User: The target is the bacterial hydroxyphenylacetyl-CoA thioesterase PaaI: MYEHDPASCGAGMVLESAGIGRARLSMQVRADMMNGHGTCHGGFVFMLADSAFQFACNSRNELTVAAADAIEFVRPGHTGDVLTAEAVERSLAGRSGVYDIAVTNQAGDIVALFRGKSRRIRGTVVPEAPETPEAESSR
The starting nanobody is: QVQLQESGGGLVQPGGSLRLSCAASGSTSSVFKYGWYRQAPGKQRELVAAIYDDGDTSYADSVKGRFTISRDNAKNTVYLQMNSLKPEDTAVYYCTAFILYEFKHYWGQGTQVTVSS
Where do they meet?

Model: On a face of the target's strands and an adjoining loop. The nanobody's CDR2 faces target Arg22 and Arg24, CDR1 meets Glu86, CDR3 covers the surface around Val88 and Ala102, and the framework touches the loop at Gln106 to Asp109. Numbering is sequential along each chain, not an antibody scheme. All structures and outcomes here are predictions, with no measured affinities behind them.

User: What does the nanobody mutation D56R do?

Model: The predicted effect is strongly negative. Asp56 in CDR2 hydrogen-bonds to target Ser17 and forms a salt bridge with Arg24. With arginine there is no reliable pose, probably because two positive charges would face each other.

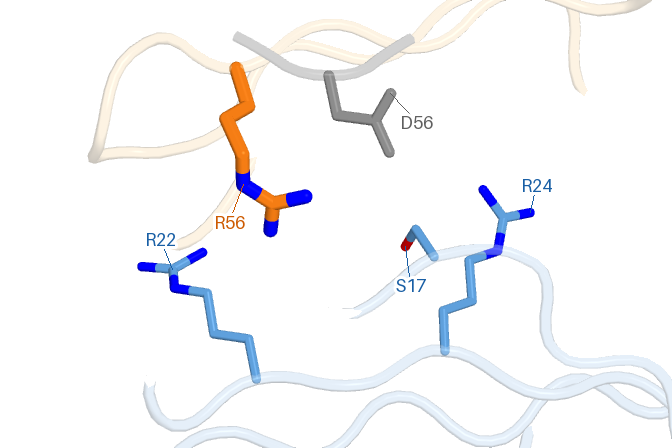
D56R near target Ser17, Arg22 and Arg24, with the old side chain gray, the new one orange and target residues blue. Here and below, any dashes link polar atoms that lie close in one sampled model; the text follows the consensus of the predictions, so the two can differ.

User: And S58K, also in CDR2?

Model: It is superior by the score and becomes the current lead. Ser58 only grazes target Arg24, whereas lysine reaches Glu16 and forms a salt bridge. That pairing seems to outweigh the nearby positive charge of Arg24 and a lost contact between binder Leu100 and target Ala102.

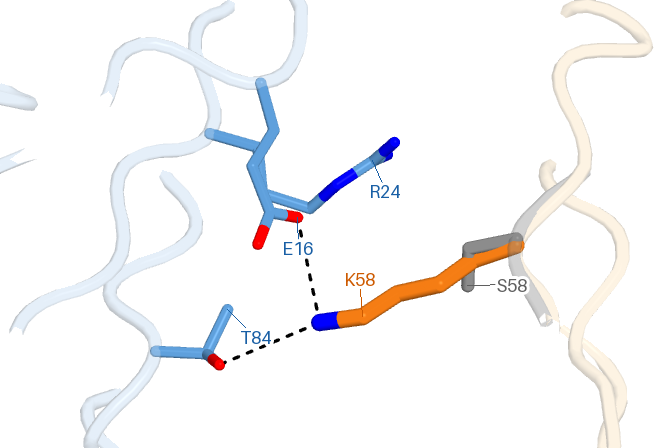
S58K with target Glu16, Arg24 and Thr84.

User: What about D53H?

Model: This design is far inferior by the score, with no dependable pose. Asp53 in CDR2 pairs with target Arg22, and a mostly neutral histidine presumably cannot replace that salt bridge.

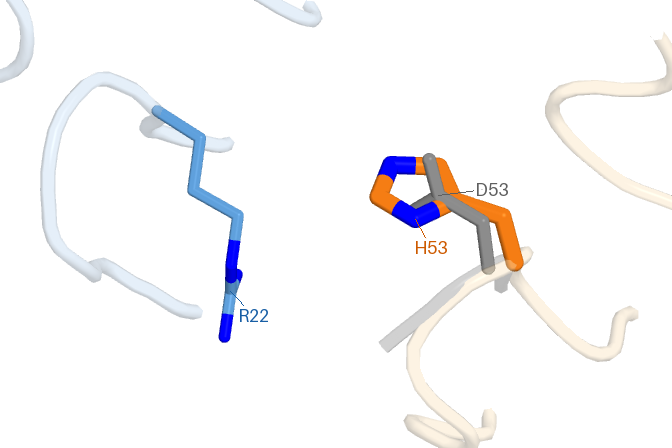
D53H beside target Arg22.

User: How does K33R/Y52Q/L100E fare?

Model: The predicted effect is heavily negative, and the binder's placement becomes uncertain. In the current lead, Lys33 in CDR1 forms a salt bridge with target Glu86, Tyr52 in CDR2 lies against Arg24 and hydrogen-bonds to Glu86, and Leu100 in CDR3 touches Glu86, Val88 and Asp100. A glutamate among those acids could be repelled, but none of the three mutations can be singled out.

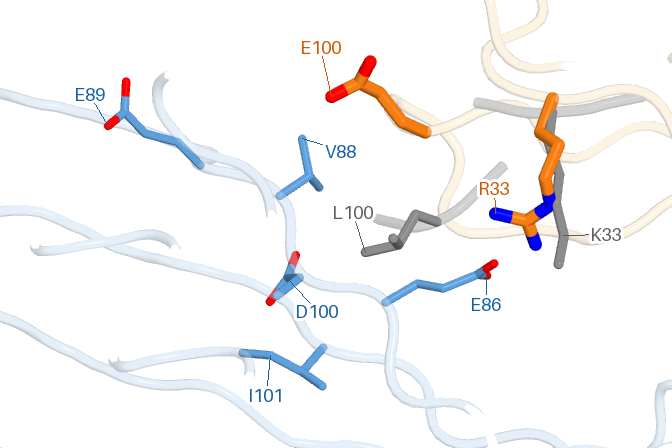
L100E and K33R laid onto the earlier design's pose, near target Glu86, Val88 and Asp100.

User: What happens with F103R in CDR3?

Model: The predicted effect is about neutral, so the current lead stays. Phe103 rests on target Asp100, Ala102 and Leu113. Arginine keeps only Leu113 but adds a salt bridge to Glu72, while binder Phe32 gains target Val88 and binder Leu100 regains Ala102. Gains and losses appear to cancel.

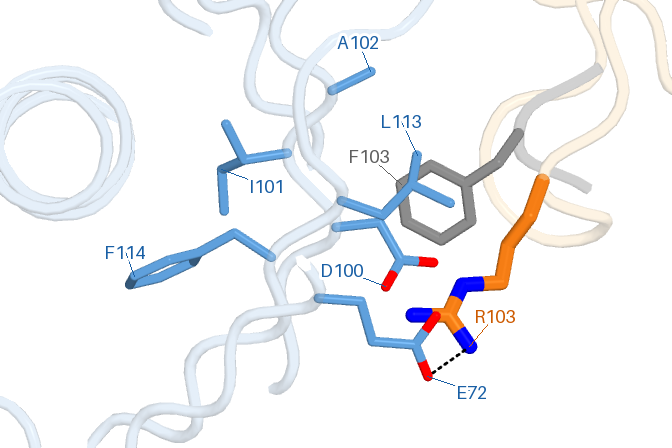
F103R with target Glu72, Asp100, Ala102 and Leu113.

User: And D56R/T57I?

Model: It is much inferior by the score and yields no trustworthy pose. Thr57 in CDR2 hardly meets target Arg24, while Asp56 again gives up its bonds to Ser17 and Arg24. D56R alone does comparable damage, so this says little about isoleucine.

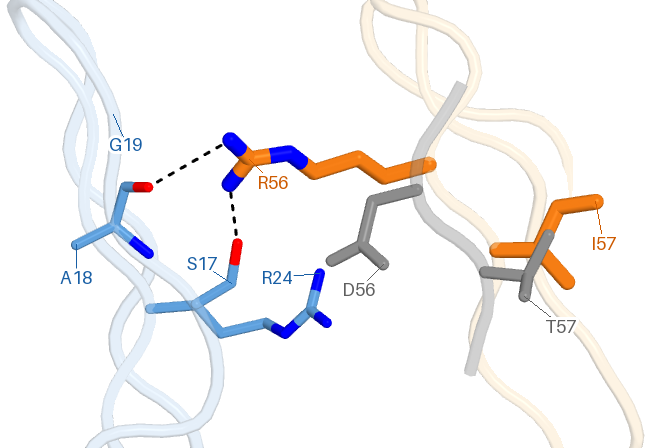
D56R and T57I near target Ser17 and Arg24.

User: What does H105Q do?

Model: Its predicted effect is positive, making this the current lead. His105 in CDR3 sits against target Gly108 and hydrogen-bonds to its backbone, whereas glutamine only brushes Gly108 and Ile110. The contacts do not explain the gain.

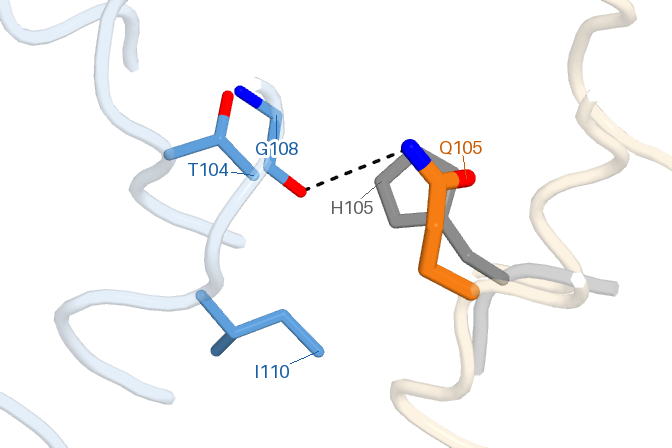
H105Q beside target Thr104, Gly108 and Ile110.

User: How about D54T/F103L?

Model: That pair is inferior by the score. Thr54 in CDR2 loses the aspartate's salt bridge to target Arg22, and Leu103 keeps only Leu113 of the ring's partners. Binder Phe32 picks up Arg22, but Lys33 and Leu100 lose packing on target Glu86 and Asp100, respectively. Either mutation could be responsible.

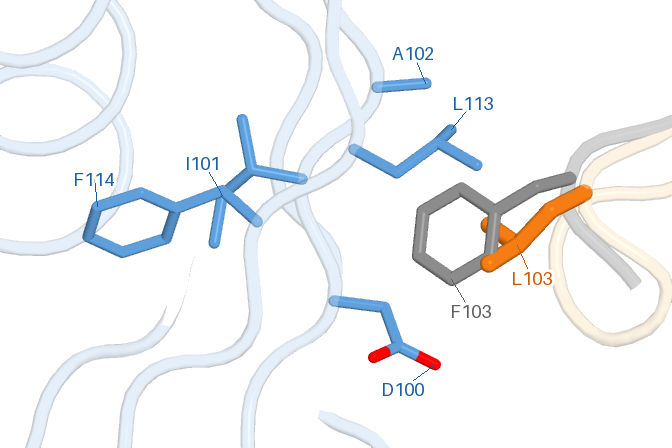
F103L with target Asp100, Ala102 and Leu113.

User: And Y101T in CDR3?

Model: The predicted effect is sharply negative. Both tyrosine and threonine touch target Arg90, so the contacts alone do not account for it. An aromatic ring can lie broadly against an arginine, which a small threonine probably cannot match.

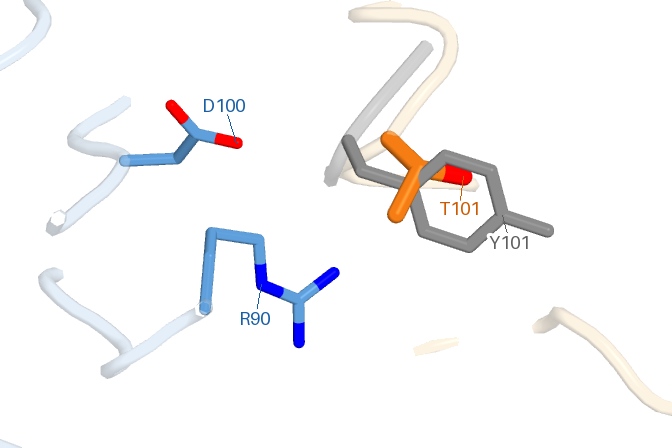
Y101T near target Arg90 and Asp100.

User: What comes of F32Y/F98W/F103N?

Model: By the score it is far inferior. Tyr32 in CDR1 adds a hydrogen bond to target Glu86 and contact with Val88, though binder Lys33 stops packing against Glu86. Trp98 in CDR3 covers target Ala102 and Ile110 as phenylalanine does, and Asn103 retains only Leu113. A small polar residue may suit that partly nonpolar patch poorly, but its share of the loss is unknown.

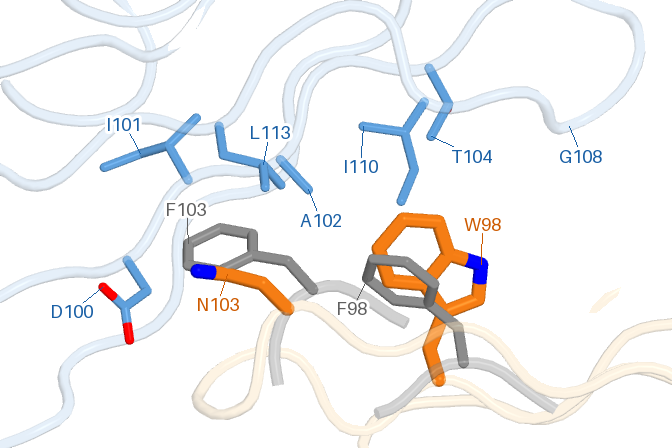
F103N and F98W with target Ala102, Ile110 and Leu113.

User: What about L100I/Y101F?

Model: The predicted effect is positive, and this design takes over as the current lead. Ile100 touches target Val88 and Ala102, where leucine touches Val88 and Asp100. Phe101 extends beyond Arg90 to Val88, Glu89 and Asp100, and makes a backbone hydrogen bond with Arg90. Binder Phe32 and Phe103 also gain target Val88 and Ile101, respectively. CDR3 seems to fit more snugly, with the credit belonging to the pair.

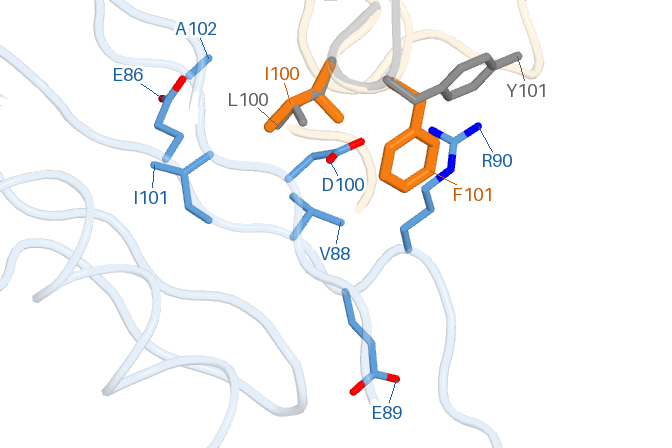
L100I and Y101F with target Val88, Glu89, Arg90, Asp100 and Ala102.

User: What does F103R do on this background?

Model: Here it is inferior by the score. Arginine again pairs with target Glu72 and keeps Leu113, but gives up Asp100, Ile101 and Ala102. Binder Phe101 loses target Glu89 and its backbone bond with Arg90, while binder Ile100 gains target Asp100 and Gln105 bonds to the Gly108 backbone. The ring may simply have more packing to lose in this loop.

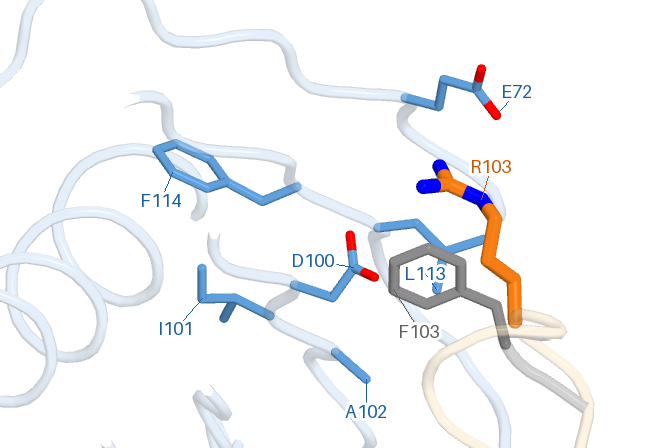
F103R with target Glu72, Asp100, Ile101, Ala102 and Leu113.

User: And Y52R/F101E?

Model: The predicted effect is negative by a wide margin. Arg52 forms a salt bridge with target Glu86 but brings positive charge close to Arg22 and Arg24. Glu101 scarcely reaches target Arg90 and loses the ring's broad packing, and neighboring contacts shift. Both repulsion and lost coverage plausibly contribute.

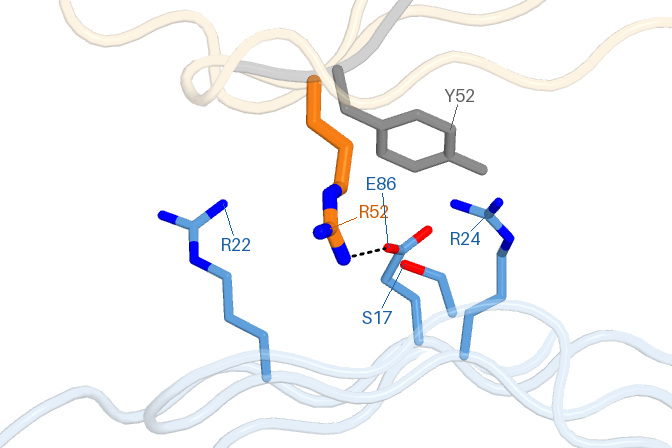
Y52R among target Arg22, Arg24 and Glu86.

User: How does Y52L do?

Model: It is greatly inferior by the score, and no convincing pose emerges. Tyr52 packs against and hydrogen-bonds to both target Arg24 and Glu86. Leucine has neither the flat ring nor the hydroxyl, which suggests that nonpolar bulk is not enough here.

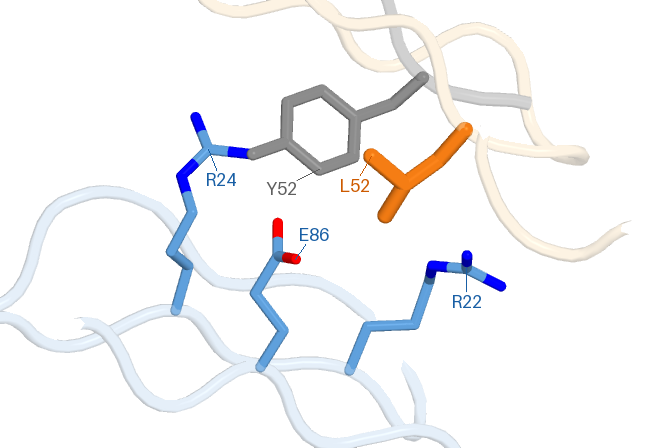
Y52L near target Arg22, Arg24 and Glu86.

User: What about Y52N/F98V/F103R?

Model: The predicted effect is severely negative, and the nanobody adopts a different pose. Asn52 has no lasting contact, Val98 moves from target Ala102 and Ile110 to Val126 and Glu128, and Arg103 meets His4 and Val125. Removing three aromatic rings together probably undermines the original fit.

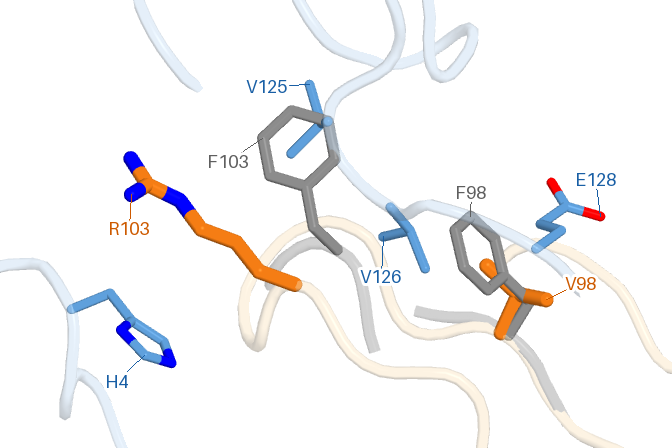
F103R and F98V near target His4, Val125, Val126 and Glu128, with the old binder laid onto the new pose.

User: And T57N/I99F/F103R?

Model: This one is superior by the score and becomes the current lead. Asn57, like threonine, only skims target Arg24, and position 99 in CDR3 has no stable target contact before or after. Arg103 trades the ring's wider packing for the Glu72 salt bridge, keeping Leu113 and lying near the like-charged Arg115. Binder Ile100 gains target Asp100 and Ile101, and Gln105 bonds to the Gly108 backbone. Since F103R alone is unfavorable on the same background, T57N, I99F or both make the difference, perhaps by shaping the loops. Their own contacts do not show how.

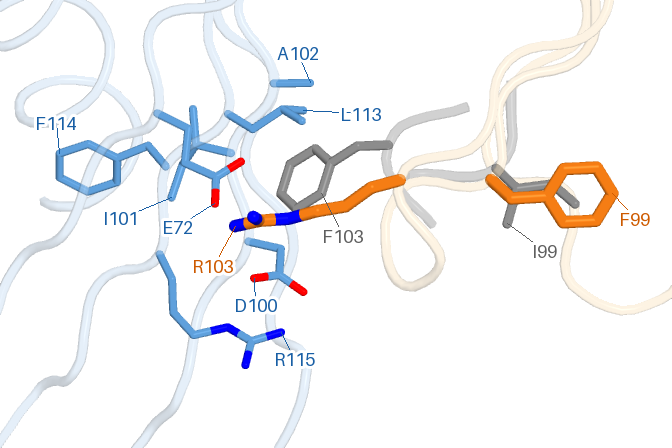
F103R and I99F with target Glu72, Leu113 and Arg115.

User: Which design is best overall?

Model: That last one, carrying T57N/S58K/I99F/L100I/Y101F/F103R/H105Q. It is far superior to the start by the score, and its interface is predicted with confidence.
Its sequence is: QVQLQESGGGLVQPGGSLRLSCAASGSTSSVFKYGWYRQAPGKQRELVAAIYDDGDNKYADSVKGRFTISRDNAKNTVYLQMNSLKPEDTAVYYCTAFFIFERKQYWGQGTQVTVSS

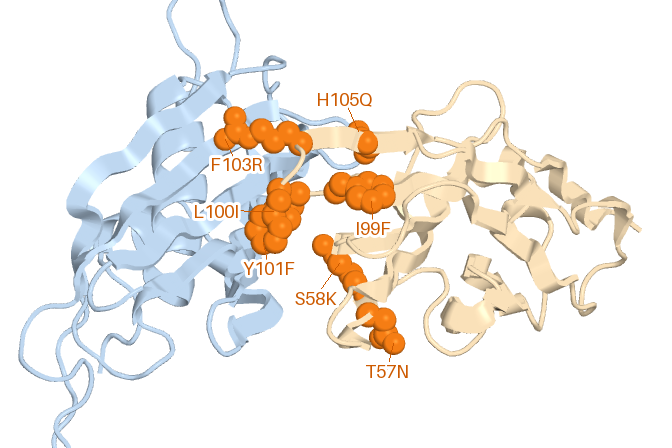
The whole final complex, with the target pale blue, the binder pale orange and side chains that differ from the start as orange spheres.

User: So what does this target want from a binder?

Model: The predictions favor acids facing its arginines: binder Asp53 and Asp54 at Arg22, and Asp56 at Arg24, though Asp54 is never changed alone. They favor Tyr52 spanning target Arg24 and Glu86, and lysines at binder positions 33 and 58 pairing with target Glu86 and Glu16.

In CDR3 they favor nonpolar coverage: Phe98 over target Ala102 and Ile110, Ile100 over Val88 and Ala102, and an aromatic ring at position 101 against Arg90. Position 103 takes phenylalanine or, depending on the other mutations, an arginine reaching target Glu72. Glutamine is preferred to histidine at 105. Framework Tyr37, Gln44 and Arg45 hold the target's loop in both the starting and final models, but are never varied.

They argue against arginine at binder position 56, losing the acid at 53, replacing Tyr52 and shrinking the ring at 101. A new salt bridge is not enough in itself, since its predicted value seems to depend on nearby charges and on the packing given up for it.